# Substitutions in a helical minibinder against a Eubacteriales response regulator

Target, a response regulator transcription factor from Eubacteriales (possibly a single domain): MLKQRIKAVLRRTNLVDNELFVYEDITIDFNKMDVKKNGITIKLTAKEYRLLELLVKNSGQVLTRRTIPEKLWDTDGNFVDENALNVNIRRLRKKIEDDSKNPKYIITVFSIGYTWGKTS

Starting binder, 76 residues: SREEIERRIRRLRNLLDIVKATIIKSTRKLIRLMKEGSPEAEKKIIRTIEEIMELSAARNKLAKMLLEAERELAAQ

The predicted pose of the binder on its target:
């Protein structure tokens, strides 16, 4: 199918995926899945990177505890271990935040969910 | 101090704006799901309503906290 081949070519040429995100001392190259803090590459697990990408791409919104598992694990309404989400948030904060106990990038919104940084 | 209260007010206003924006997006999602009409959409409709209710409660709590902080600032 020609349309499917065009979409595949666009993904390969980075016309759709060639995005660089910069916010304060965090830089994310979505094409390379490369994350830098203060210019230094940070090693993230696949789950940590996908969680970071999800938060950043939904900046300006709350990602709820109901929405995050759906997007990361395709939970079609099934229960997801709440502890798994908490652990991944904690691990990501330890790598991204200057002080994980006083986060400025990954902000907790009561018991509802998380949001990325401040909006402008 | 006054500066601390002002920073808290700014943070609360930002969070309130983010929650309001999220309610709008979730409401648009709900409308799209209702138009879809499939059995799979029906389950997502229920989840989306529950999410909106939780977000609305958070909005109300943030609004109350903001009013309290503004009153505290005015008492300075």
């Amino acid at each position: 199918m020609l349309k499917q081949r065009i979409k595949a070519v666009l993904r390969r040429t980075n016309l759709v995926d060639n995005e660089l995100f910069v916010y304060e001392d965090i830089t994310i190259d979505f094409n390379k899945m490369d994350v830098k803090k203060n210019g230094i590459t940070i090693k993230l697990t696949a789950k940590e990177y996908r969680l970071l990408e999800l938060l950043v791409k939904n900046s300006g919104q709350v990602l709820t505890r109901r929405t995050i598992p759906e997007k990361l694990w395709d939970t079609d309404g099934n229960f997801v271990d709440e502890n798994a989400l908490n652990v991944n948030i904690r691990r990501l904060r330890k790598k991204i935040e200057d002080d994980s106990k006083n986060p400025k990038y990954i902000i907790t919104v009561f018991s509802i969910g998380y949001t990325w940084g401040k909006t402008s | 101090s006054r500066e601390e209260i002002e920073r808290r007010i700014r943070r609360l206003r930002n969070l309130l704006d983010i929650v309001k924006a999220t309610i709008i997006k979730s409401t648009r999602k709900l409308i799209r799901l209702m138009k879809e009409g499939s059995p799979e959409a029906e389950k997502k409709i229920i989840r989306t309503i529950e999410e909106i209710m939780e977000l609305s409660a958070a909005r109300n709590k943030l609004a109350k906290m903001l009013l309290e902080a503004e009153r505290e600032l005015a008492a300075q």

The target site had a polar side, formed by T64, R66, T67 and E70, and a greasier side around V109, F110 and I112. A loop carrying G60, Q61 and V62 offered both packing and hydrogen bonds. The binder's first helix lay against that loop, while its second ran from the charged residues to F110.

All structures and binding effects here were computed, not measured. Each step was built on the best design so far, called the reference, and compared with it.

## Step 1: R47E/K61F

For R47E/K61F, predicted binding was much lower. Binder R47 had formed a salt bridge with target E70, and K61 had rested on target F110. The variant could not be placed confidently. An acid facing E70 may have been repelled, but the two substitutions were not separated.

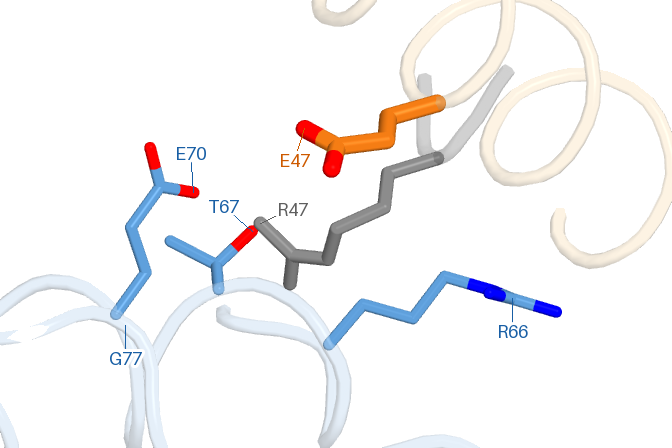
R47E near target R66, T67, E70 and G77, with the old side chain gray, the new one orange and target residues blue. Each close-up shows one of several predicted models, with close polar atoms joined by dashes; the description keeps to bonds found in a majority of the models.

## Step 2: R47Y/E50Y

With R47Y/E50Y, affinity was expected to stay about the same. The binder lost the salt bridges from R47 to target E70 and from E50 to target R66, and both tyrosines only grazed R66. That suggested these bridges were dispensable. The starting design remained the reference.

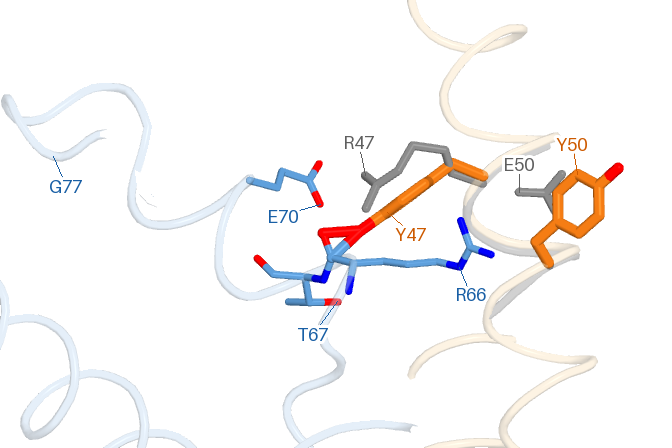
R47Y/E50Y with target R66, T67, E70 and G77.

## Step 3: E51T/K61S

The predicted effect of E51T/K61S was weaker binding. Binder E51 had hydrogen-bonded to target T64 and T67, which T51 hardly reached. S61 kept no steady contact, whereas K61 had lain against target F110. Both replacements were probably too short for those jobs.

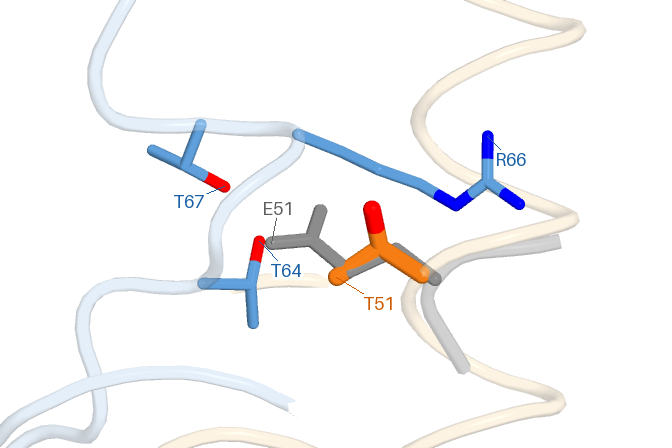
E51T beside target T64, R66 and T67.

## Step 4: A58E/L62H

For A58E/L62H, modelled binding fell sharply. Binder A58 and L62, a turn apart on the second helix, had both packed against target F110. No reliable pose emerged, but a charge and a polar ring would plausibly be costly to bury against a phenyl group.

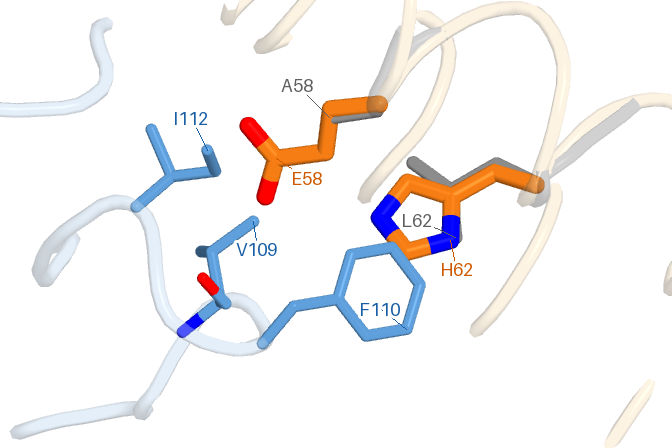
A58E/L62H laid onto the earlier design's pose, with target V109, F110 and I112.

## Step 5: I18L/V19L

With I18L/V19L, affinity was expected to decrease greatly. On the binder's first helix, I18 had sat against target G60, Q61 and T115, while V19 brushed target V62 and V109. Both positions stayed hydrophobic, so shape may have mattered, though there was no trustworthy pose to show how.

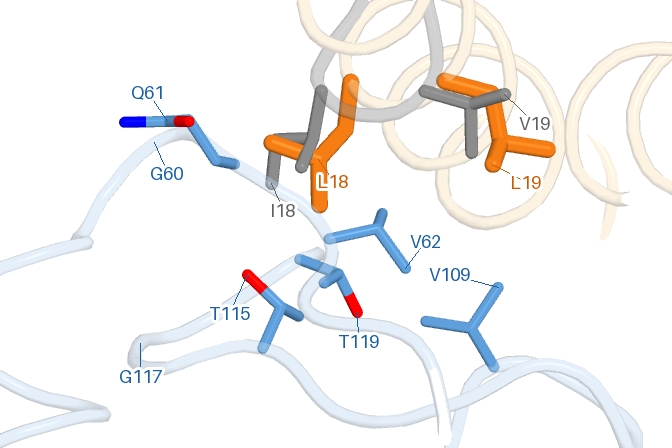
I18L/V19L among target G60, Q61, V62, V109 and T115.

## Step 6: L15F/I18T

The computed effect of L15F/I18T was weaker binding, with the binder's placement uncertain. Binder L15 had lightly touched target I107, V109 and T115, a turn away from I18. Phenylalanine added bulk while threonine removed nonpolar surface, and this step could not tell which mattered.

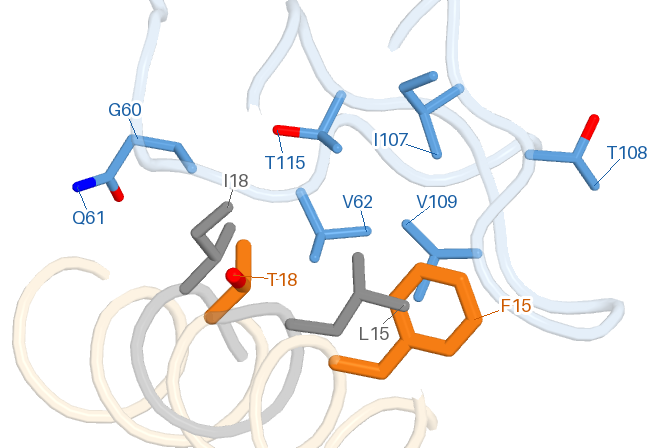
L15F/I18T with target G60, Q61, I107, V109 and T115.

## Step 7: N14L/E54S

For N14L/E54S, predicted binding was far lower. Binder N14 had only skimmed target K118 and T119, whereas E54 had packed against target R66 and paired with its charge. Serine could not keep that pairing, a possible cause, although the variant's contacts were unresolved.

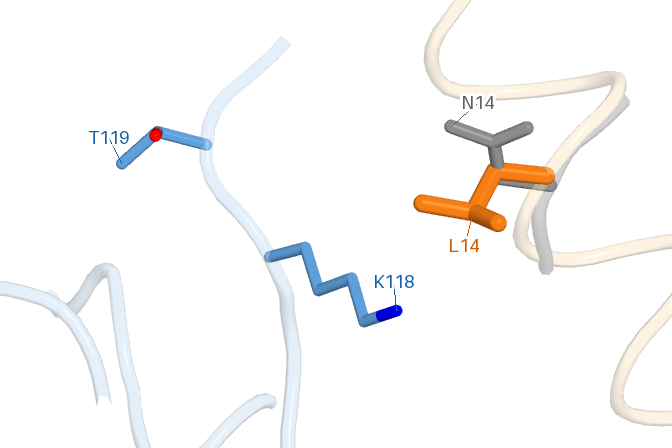
N14L near target K118 and T119.

## Step 8: L15D/L55Y

With L15D/L55Y, affinity was expected to drop steeply, and no convincing complex was found. Binder L55 had packed against target V62. Tyrosine may have crowded that spot, or D15 may have put a charge too near the nonpolar target residues I107 and V109.

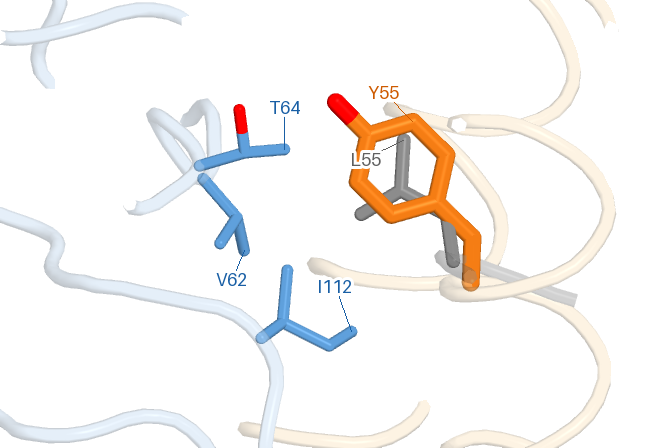
L55Y with target V62, T64 and I112.

## Step 9: L15D/T22I

The modelled effect of L15D/T22I was much weaker binding. Binder T22 had both packed against target V62 and hydrogen-bonded to its backbone, and isoleucine lacks the hydroxyl for that bond. With D15 present again and no dependable pose, the loss could not be pinned on T22I.

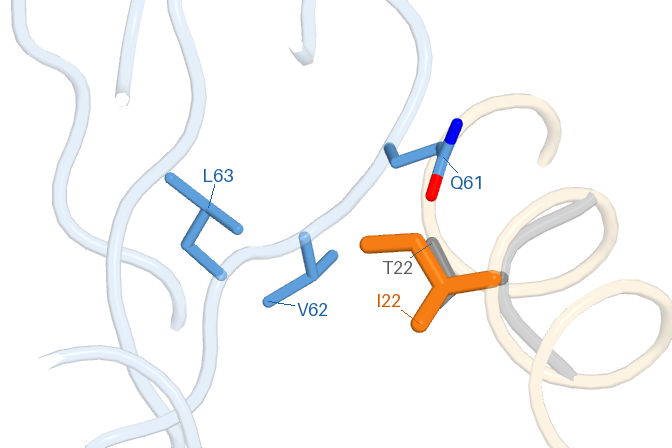
T22I laid onto the earlier design's pose, beside target Q61, V62 and L63.

## Step 10: E51Q/M65N

For E51Q/M65N, computed binding was much lower. Q51 removed the charge from the binder's hydrogen-bond partner for target T64 and T67. N65 put a short polar amide where methionine had covered target F110. Either could have hurt, and the pose was too uncertain to decide.

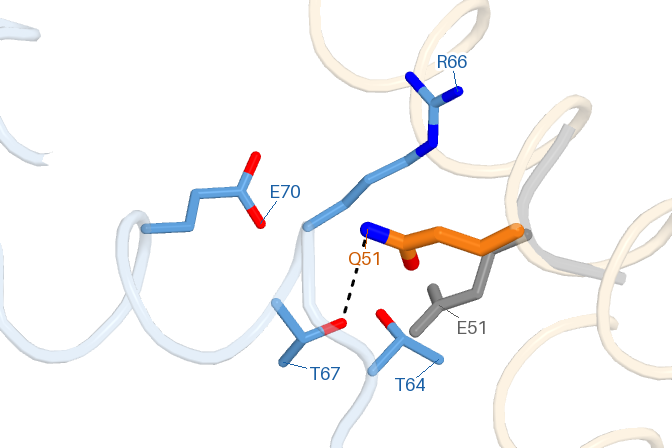
E51Q near target T64, R66, T67 and E70.

## Step 11: I18Q/K61L

With I18Q/K61L, affinity was predicted to decrease greatly. Glutamine brought a longer, polar side chain to the position facing target G60, Q61 and T115, and branched leucine replaced the flexible lysine on target F110. No settled pose was available to explain the loss. The starting design was still the reference.

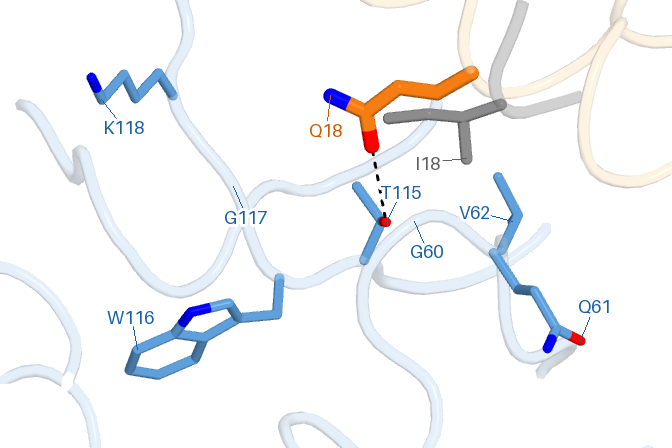
I18Q among target G60, Q61, V62 and T115.

## Step 12: A21S/E51D

The predicted effect of A21S/E51D was much stronger binding, and this variant became the reference. Binder A21 had scarcely met target G60, whereas S21 hydrogen-bonded to target Q61. D51 kept the glutamate's hydrogen bonds to target T64 and T67, and added packing and a salt bridge with target R66.

The shorter acid apparently placed its carboxylate where it could serve both the threonines and the arginine. Each substitution gained contacts, so neither could take sole credit.

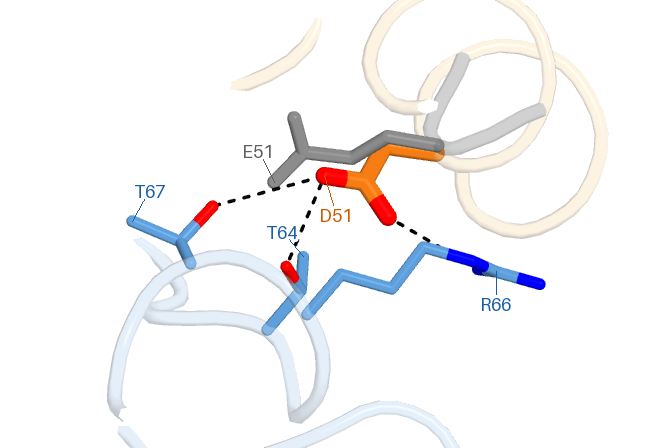
E51D with target T64, R66 and T67.

## Step 13: R47E/E50D

For R47E/E50D, predicted binding was far below that of the new reference. Binder E47 put a negative charge close to target E70, replacing a salt bridge. D50 only grazed target R66, losing the packing and charge pairing of E50. Since step 2 had shed both bridges harmlessly, repulsion seemed the likelier cause.

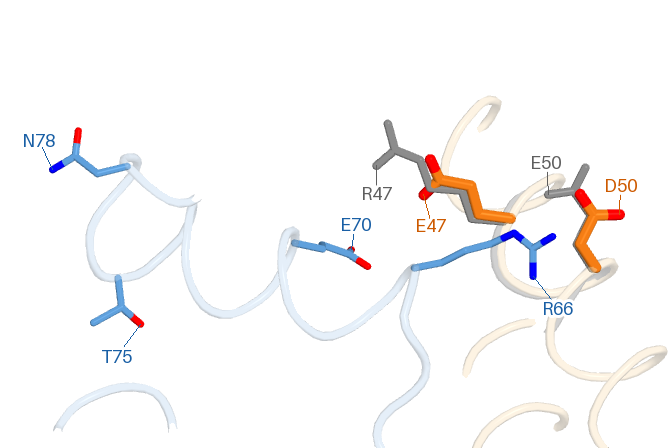
R47E/E50D near target R66, E70, T75 and N78.

## Step 14: K29L/K43E

With K29L/K43E, affinity was expected to decrease. In the reference, binder K29 formed a salt bridge with target E70, but L29 found no lasting partner. Binder position 43 had no steady contact before or after, and E50 stopped packing against target R66. The lost bridge, or a more negative binder near target E70, could have accounted for the decline.

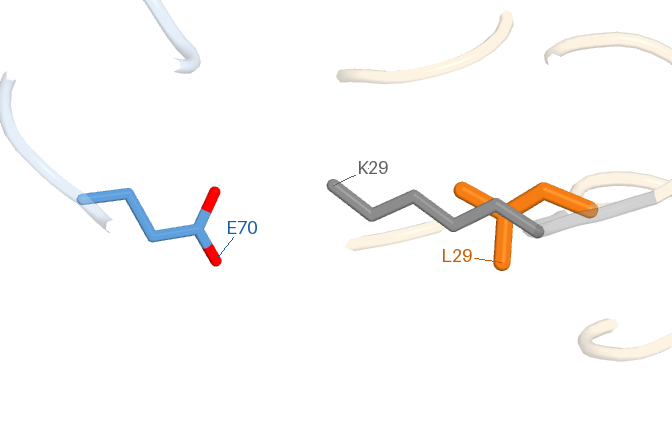
K29L and target E70.

## Step 15: R7L/L55Q

The modelled effect of R7L/L55Q was much weaker binding, with no credible placement. Binder R7 had made no steady contact, so suspicion fell on L55Q, which offered a polar amide to the nonpolar target V62. That agreed with step 8, though neither step isolated position 55.

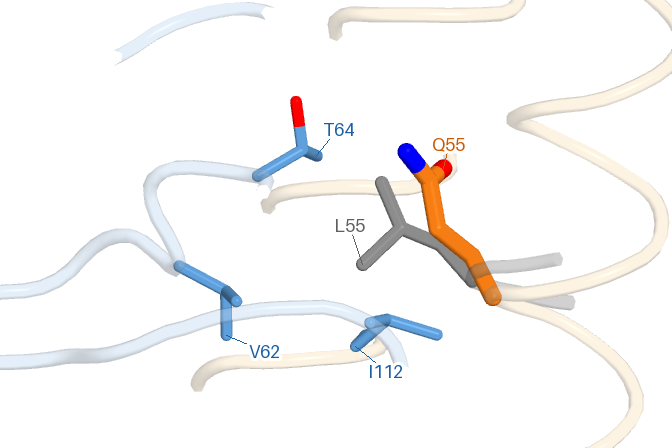
L55Q beside target V62, T64 and I112.

## Step 16: E50M/K61R

For E50M/K61R, predicted binding was higher, and both substitutions joined the reference. Binder M50 gave up the salt bridge to target R66 but still packed against it, as a flexible nonpolar chain can along an arginine. R61 lay on target F110, as lysine had. Its flat guanidinium may have suited the ring better, but the contacts alone did not explain the gain.

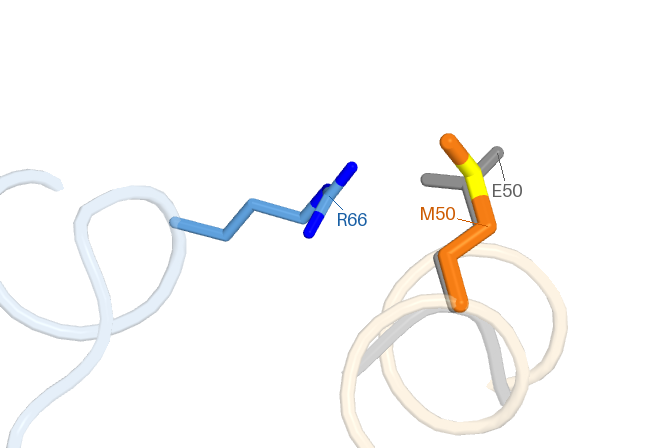
E50M next to target R66.

## Step 17: R47P/E54A

With R47P/E54A, affinity was expected to fall. Binder P47 lost the bridge to target E70 and most of the contact with target R66. A54 still packed against target I112 but could not pair with R66, and binder D51 also stopped packing there. The grip on that arginine seemed to loosen, and proline may have distorted the helix too.

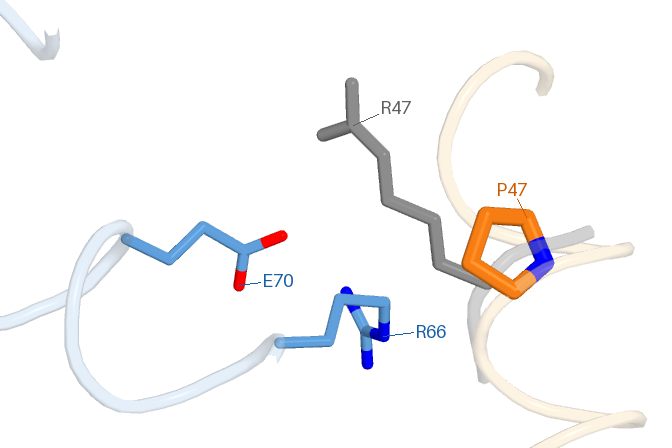
R47P with target R66 and E70.

## Step 18: I18T/R47N

The computed effect of I18T/R47N was stronger binding, and both were kept. Binder T18 stayed against target G60 and Q61 but no longer packed on T115. N47 still packed against target R66, without the bridge to E70. These contacts did not explain the improvement. I18T had also been part of the loss in step 6, which suggested that L15F or the earlier background was responsible there.

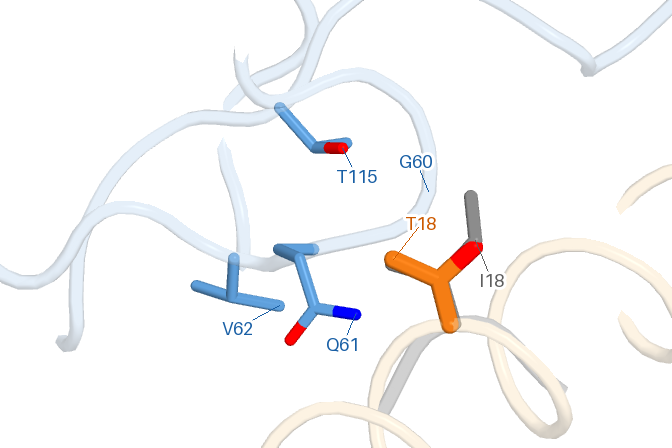
I18T with target G60, Q61, V62 and T115.

## The best design and what the predictions favored

The best design carried I18T/A21S/R47N/E50M/E51D/K61R. It was predicted to bind far better than the start, with a confidently modelled interface.

Final sequence: SREEIERRIRRLRNLLDTVKSTIIKSTRKLIRLMKEGSPEAEKKIINTIMDIMELSAARNRLAKMLLEAERELAAQ

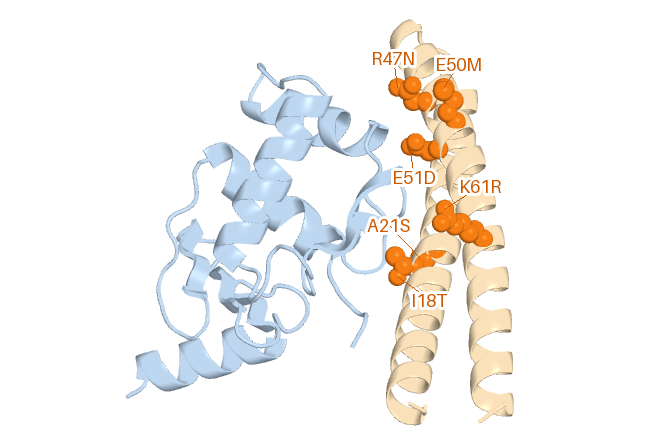
The final complex, with the target pale blue, the binder pale orange and side chains that differ from the start as orange spheres.

Substitutions came in pairs, so preferences at single positions remain inferences. Around target R66, the predictions favored acids at binder positions 51 and 54, with D51 also hydrogen-bonding to target T64. Neutral N47 and M50 supplied packing there, and neither position needed a salt bridge. Binder K29 provided the positive partner for target E70.

Along the target's G60 to V62 loop, they favored small hydroxyl-bearing binder residues: T18 for packing, S21 for a hydrogen bond to Q61, and T22 for bonds to Q61 and the V62 backbone. On the greasier side, they favored binder L55 against target V62 and I112, and nonpolar A58, L62 and M65 around target F110, joined by a long cationic side chain at 61.

The predictions disfavored designs with an acid at binder position 47 facing target E70, a proline at that position, or no charge at 51 or 54. The same held for designs that put polar groups at 55, 58, 62 or 65, added bulk or charge at 15, or removed the hydroxyl at 22.